Engineer: The target is an aldehyde dehydrogenase family protein from Actinomycetes: PDAATREVIGRAPVHTVADVDAAVARARAAQPGWDAVGHGERRRLLLAAADRIEANAEALARLLSREQGKPLDGPNARFEVGACAAWLRTAAGTELEPEVVVDDGEVYAELHYRALGVVAAIGPWNWPMMITVWQIAPALRMGNTVVVKPSEYTPLSVLALVDVINEVLPDDVLIAVSGDRDAGARLTAHPDVDKV

The starting design is an 81-residue minibinder: SKRPRIIIIKYEFFFDKKYLSFLIDYLIKAARKVYKSGSSSSFILNLDDYLVPINLHKDDDDDDTVIINVYVFSFNDRRRR

Here is the predicted structure of the unmutated complex.
Amino acid sequence: PDAATREVIGRAPVHTVADVDAAVARARAAQPGWDAVGHGERRRLLLAAADRIEANAEALARLLSREQGKPLDGPNARFEVGACAAWLRTAAGTELEPEVVVDDGEVYAELHYRALGVVAAIGPWNWPMMITVWQIAPALRMGNTVVVKPSEYTPLSVLALVDVINEVLPDDVLIAVSGDRDAGARLTAHPDVDKV
Amino acid sequence: SKRPRIIIIKYEFFFDKKYLSFLIDYLIKAARKVYKSGSSSSFILNLDDYLVPINLHKDDDDDDTVIINVYVFSFNDRRRR
């Protein structure tokens, strides 16, 4: 519902525990392929996703403004949508190749970056798009597949954001589930989720 | 000459670079202890807004290699649900 006018602006699915289990299973199945495309391809796809967000920025900002009741301007809806694109680009631009960090004749040490597997991203209500992207961008860049559960108070904005990002991602790499406390609890407790 | 080979595996990359040098130095010291003893080690570092669980063990396939798994949880005003 629109918090500023209390009008209903759309409806989000109410996903069950079984729906959460299915989403996690799909993400798990997709994860090896997503990992295998490599850090470079994931960089390219996240940059493309940022471009798609910017192409839809006005629509996303207006939806967020209506759903959450925040203004369009200032450090508010338009800023938040712009921040989503910026976070994706920051994650894409981060160097992830293995690095020698110590080689002094006594110790040899390398730094590597690896995926955990399936990551759950639980969104807040106050910065629903930006904080969600903060969670999903680094996870996706590392090769994790992600299941997103938006706050029950701001689900539509996050679902729309995920739809826009999924214009460029392979199937099941980023999956949104919506619902109440039960769905969120199942996702955070799910044995096949490697990180929340 | 023989020396310990340390493989640090990070599962997260958003981490303030000001802590990276300190973290690496700390991990090297911990890895030397694991290398000498052969015993695994696990602990959690608190670094300002981060909780950093760390697990160290010798590589199953190479006695000269210590594997360090570094996990990161970020805490700040954005931690709410």

Where do they meet?

Analyst: The binder's first strand pairs with the target strand spanning Y108 to R114. The following binder loop reaches a largely hydrophobic pocket around target A91, P138 and M142, while the first helix covers V101, V102 and V107. All structures and binding effects here are computed, not measured.

Engineer: Take I7->P. Binder I7, in the paired strand, rests against target E110 and H112.

Analyst: Predicted binding is sharply reduced, with no reliable docked arrangement. Proline restricts the backbone and lacks an amide hydrogen, so it probably disrupts the strand.

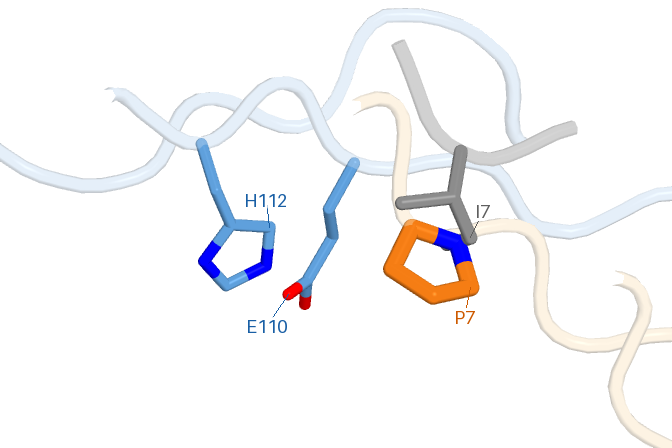
I7->P beside target E110 and H112, with the old side chain gray, the new one orange and target residues blue. The close-ups each come from a single predicted structure, whose polar contacts are dashed; the text goes by what most predictions agree on, which may be fewer bonds.

Engineer: What about I24->T? That helix isoleucine touches target V101.

Analyst: Computed binding holds level. Threonine only grazes V101 and V102, suggesting that this contact contributes little.

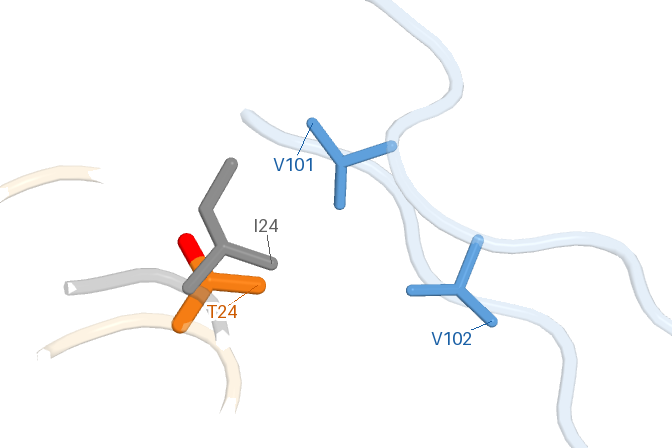
I24->T near target V101 and V102.

Engineer: Next is R3->T/R5->L/Y11->R. Binder R3 forms a salt bridge with target D103 and touches G105 through Y108, R5 lies against Y108, and Y11 meets R114 and L116.

Analyst: The modelled interaction gets much weaker, and the binder's placement becomes uncertain. An arginine near target R114 might be repelled, but no single mutation can be blamed.

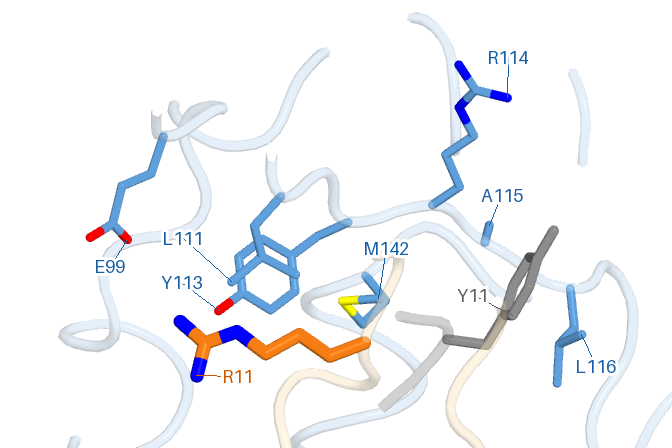
Y11->R, overlaid on the earlier pose, near target R114, A115 and L116.

Engineer: And K10->R? Binder K10 contacts target L111 and Y113, and its backbone hydrogen-bonds to H112 and R114.

Analyst: Predicted binding is unchanged. Arginine keeps those contacts and adds a hydrogen bond to Y113, apparently of little value.

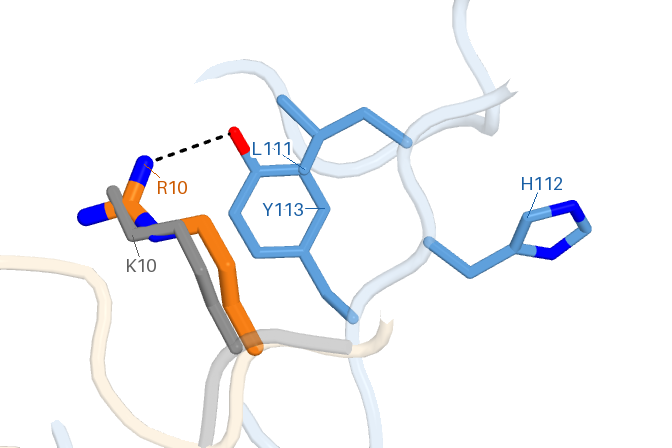
K10->R beside target L111, H112 and Y113.

Engineer: How does R5->L/R80->Q/R81->L fare? R5 leans on target Y108, and the tail arginines have no lasting target contact.

Analyst: It is a far poorer predicted binder, without a dependable pose. R5->L recurs from the earlier triple, which makes it a suspect, though it is never isolated.

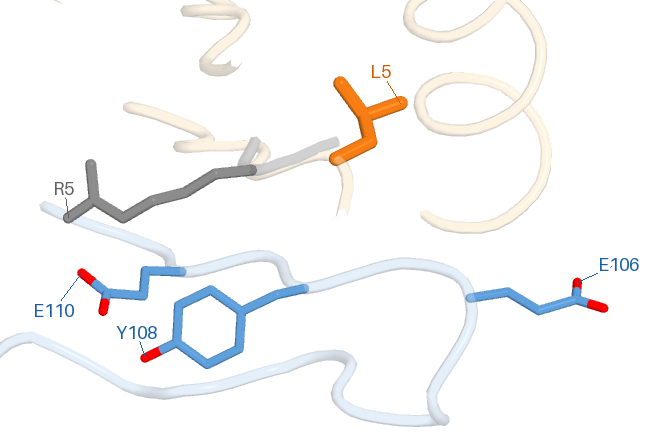
R5->L, overlaid on the earlier pose, near target E106, Y108 and E110.

Engineer: Consider K10->E/F13->I/R81->Y. K10 sits by target L111 and Y113, and R81 is free. F13 fills the pocket, touching A91, T94, L96, Y113, P138, R141 and M142.

Analyst: Computed binding stays about the same. Glutamate keeps lysine's contacts, isoleucine retains only P138, R141 and M142, and tyrosine reaches V196. Position 10 seems not to need a positive charge, although the mutations could offset one another.

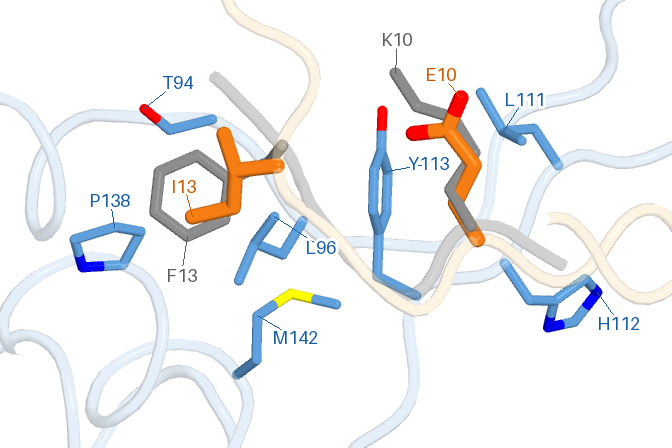
F13->I and K10->E among target L111, Y113, P138 and M142.

Engineer: What of R5->Y/F14->Y/I28->F? R5 contacts target Y108, loop residue F14 meets T90, A91 and P138, and helix residue I28 touches V102 and V107.

Analyst: These are predicted to destabilize the complex severely, leaving no trustworthy pose. Added bulk or a buried hydroxyl could be responsible, but the cause is unresolved.

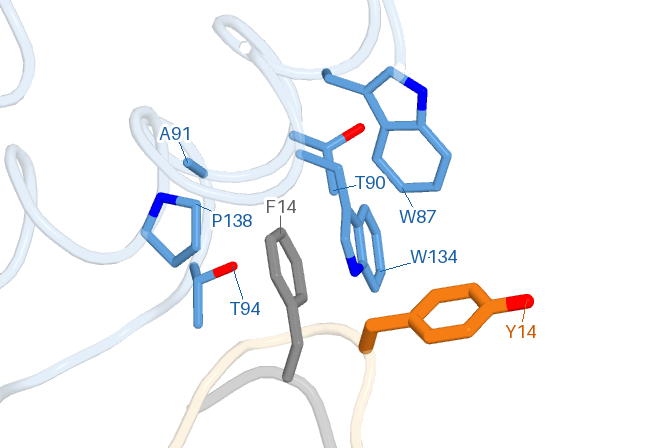
F14->Y, overlaid on the earlier pose, near target T90, A91 and P138.

Engineer: And I28->V alone, at that contact with target V102 and V107?

Analyst: The modelled interaction is about as strong as before. Valine keeps V107 but loses V102, and binder R32 now touches V107 too, perhaps compensating.

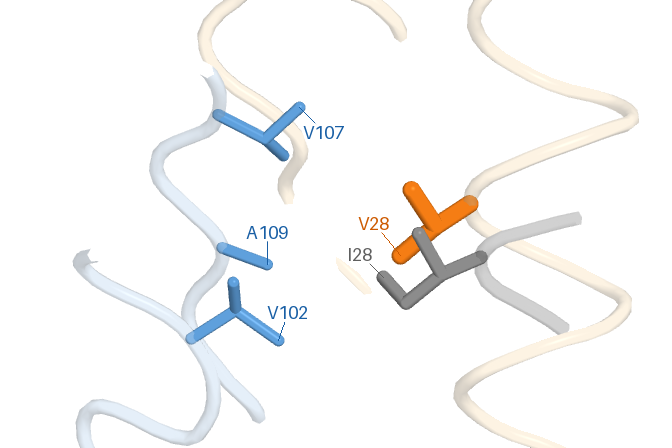
I28->V beside target V102, V107 and A109.

Engineer: Now E12->I/F13->H/F14->L. Binder E12 forms a salt bridge with target K195, and both phenylalanines sit around P138.

Analyst: Computed binding goes down steeply. The bridge disappears and I12 only brushes M142. H13 has no persistent contact, while L14 touches T94 and P138. Losing the charge pair and the pocket's hydrophobic occupant together plausibly loosens the loop.

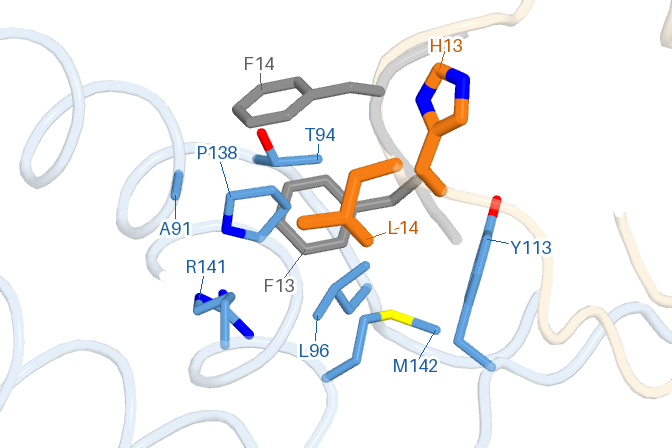
F13->H and F14->L near target A91, T94, P138 and M142.

Engineer: What happens with P4->L/F13->M/K17->R? P4 makes a backbone hydrogen bond to target Y108, F13 occupies the pocket, and helix residue K17 has no regular partner.

Analyst: Predicted binding is improved, and this becomes the best design so far. L4 adds a backbone hydrogen bond to target E106, M13 keeps every pocket contact except Y113, and R17 remains unengaged. Replacing proline frees an amide hydrogen, which may extend the pairing, and flexible methionine may suit the pocket. The credit cannot be divided.

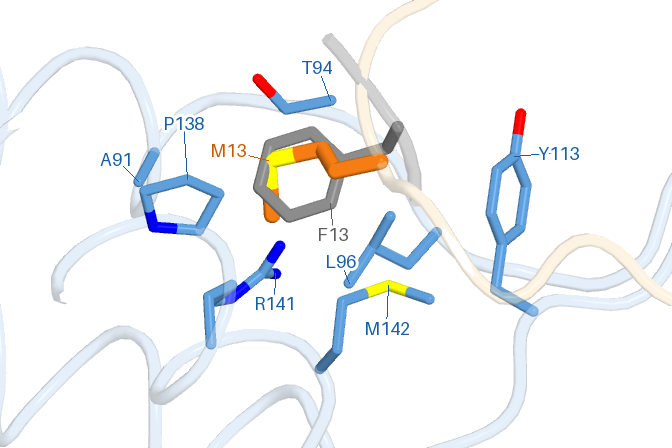
F13->M among target A91, T94, L96, P138, R141 and M142.

Engineer: On that design comes R3->T/K10->R/I24->M. R3 pairs with target D103, K10 meets L111 and Y113, and I24 touches V101.

Analyst: Computed binding hardly moves. T3 trades the salt bridge for a hydrogen bond to the G105 backbone, R10 keeps lysine's contacts, and M24 shifts to V102, which binder I28 loses. Binder R17 gains a bridge to target E99. These exchanges may roughly cancel.

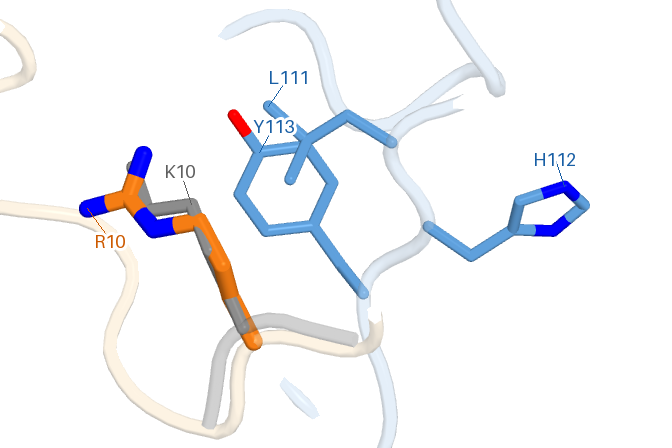
K10->R near target L111, H112 and Y113.

Engineer: What about K10->L, again replacing the lysine against target L111 and Y113?

Analyst: The modelled interaction gets stronger, making this the best design so far. Leucine preserves those contacts and both backbone pairings, while binder L20 gains L111 and R17 bridges to E99. A compact nonpolar side chain probably suits this hydrophobic patch better than lysine, arginine or glutamate.

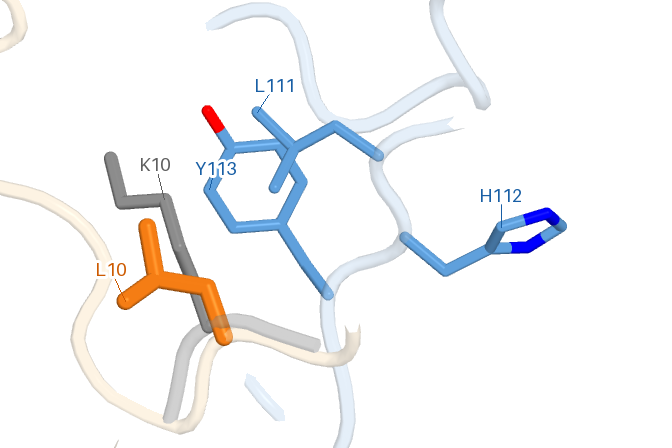
K10->L against target L111, H112 and Y113.

Engineer: With L10 carried forward, what does I9->Y do? That strand isoleucine touches target R114.

Analyst: Predicted binding is essentially unchanged. Tyrosine reaches H112 as well, while binder R5 loses Y108. There seems to be room for a ring, but no net benefit.

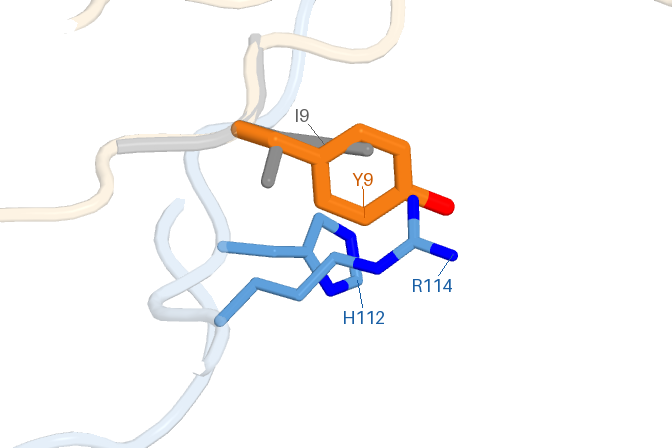
I9->Y beside target H112 and R114.

Engineer: And I44->L? It lies in the binder's second strand, without a lasting target contact.

Analyst: This variant is a poorer predicted binder. Leucine also stays off the target. Binder F15 gains W87, T90 and P138, while I7 loses H112. These contacts don't explain the drop, though leucine's lower preference for strands may matter.

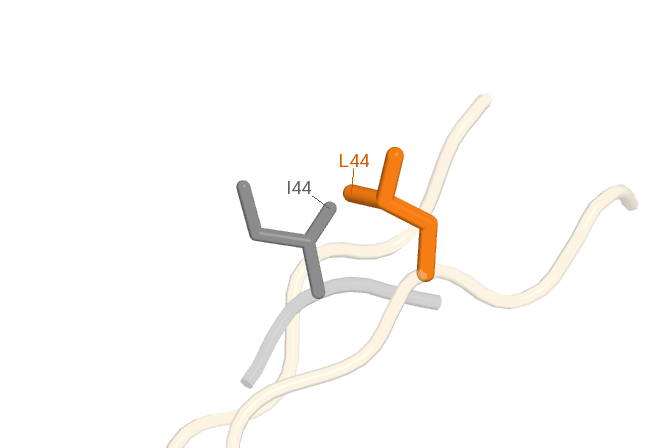
I44->L, with no target residue near enough to draw.

Engineer: Take L10->Y/M13->Q/Y71->M. L10 lies against target L111 and Y113, M13 sits in the pocket, and Y71, on the fourth strand, touches L116.

Analyst: Predicted binding is greatly reduced. Yet all three keep their contacts, Q13 adds a hydrogen bond to the A91 backbone, and binder F14 gains T90. Burying a polar amide could be costly, as could crowding at position 10, but neither is isolated.

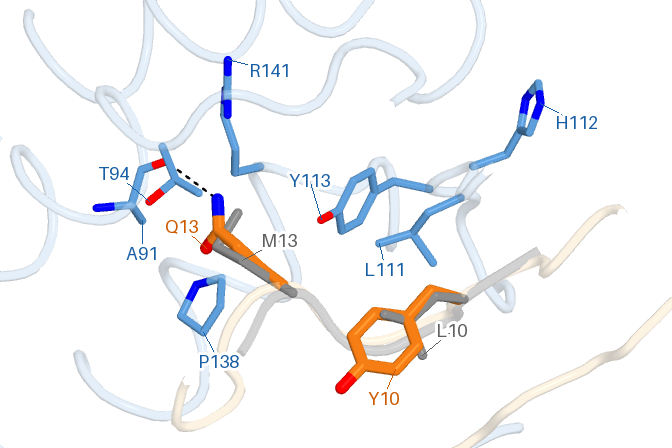
M13->Q and L10->Y near target A91, L111, Y113 and P138.

Engineer: How about R3->I? The arginine bridges to target D103 and touches G105, E106 and Y108.

Analyst: Computed binding is about the same. Isoleucine contacts only V107, so the salt bridge appears dispensable, as the second variant containing T3 also suggests.

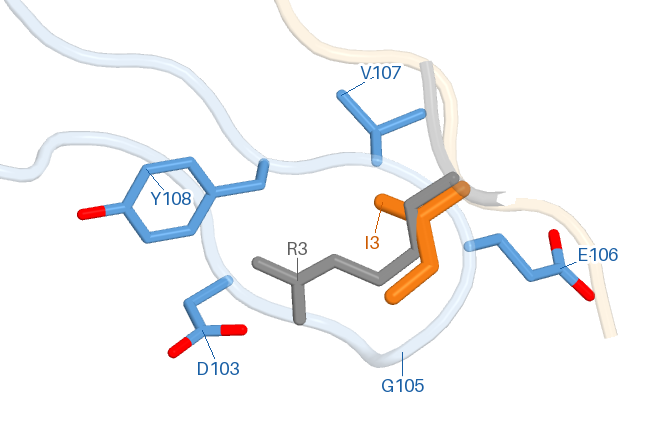
R3->I near target D103, G105, E106, V107 and Y108.

Engineer: And R5->F, where arginine rests on target Y108?

Analyst: The modelled interaction holds steady. Phenylalanine keeps Y108, while binder R3 loses E106. Arginine seems unnecessary in this design, so its loss alone may not explain the earlier variants with leucine or tyrosine here.

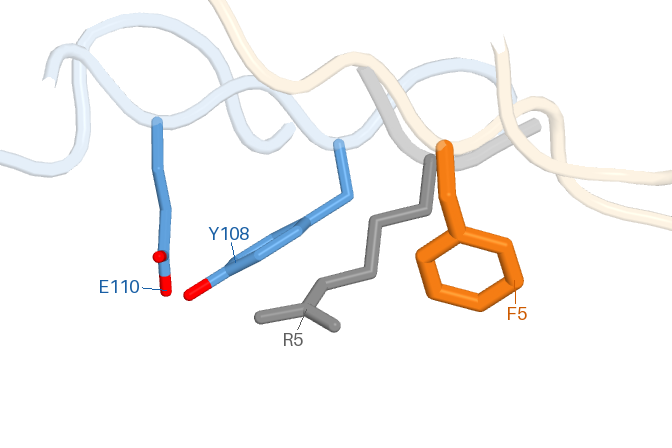
R5->F beside target Y108 and E110.

Engineer: What does F14->N do? F14 now touches target T94 and P138.

Analyst: Predicted binding shows little change. Asparagine only skims P138, and binder M13 loses L96. Position 14 appears to contribute little beside the occupied pocket.

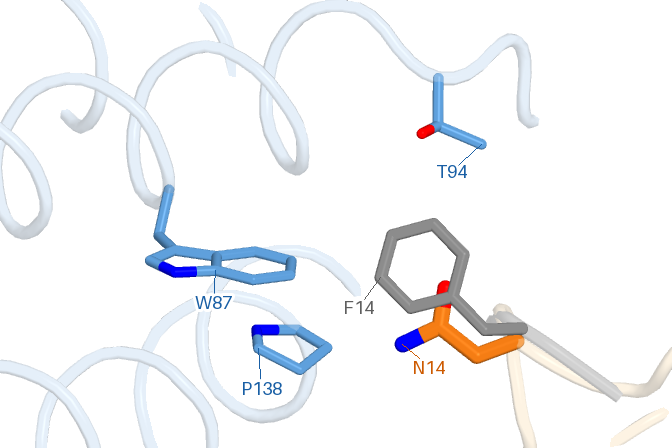
F14->N near target W87, T94 and P138.

Engineer: Which design is best overall?

Analyst: The one carrying P4->L/K10->L/F13->M/K17->R is a much better predicted binder than the start, with a confidently modelled interface: SKRLRIIIILYEMFFDRKYLSFLIDYLIKAARKVYKSGSSSSFILNLDDYLVPINLHKDDDDDDTVIINVYVFSFNDRRRR

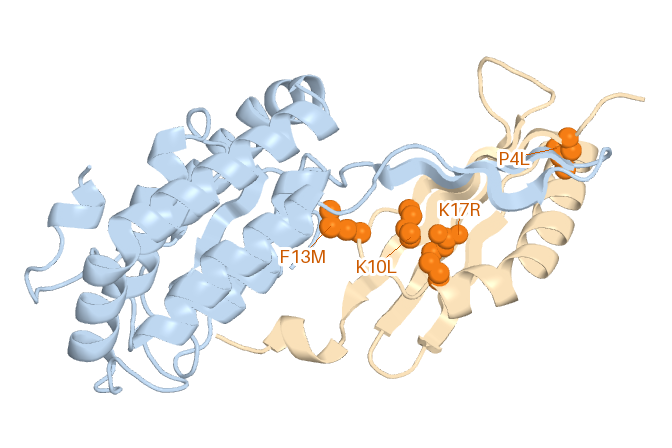
The final complex, with the target pale blue, the binder pale orange and the changed side chains as orange spheres.

Engineer: So what does this target want from a binder?

Analyst: The predictions favor an unbroken strand, with binder positions 4, 6, 8 and 10 hydrogen-bonding to the target backbone from E106 to R114. Leucine at 10, against L111 and Y113, is the one gain traced to a single mutation. Position 13 appears to want a hydrophobic side chain such as methionine in the P138 and M142 pocket. The best design also pairs binder E12 with target K195 and R17 with E99, though neither bridge is tested alone. Positions 3, 9, 14, 24 and 28 tolerate some change.

The predictions argue against proline within the strand and against leucine at 44, even though it is away from the target. Polar residues at 13, and leucine or tyrosine at 5, deserve caution, although that evidence comes only from combined mutations.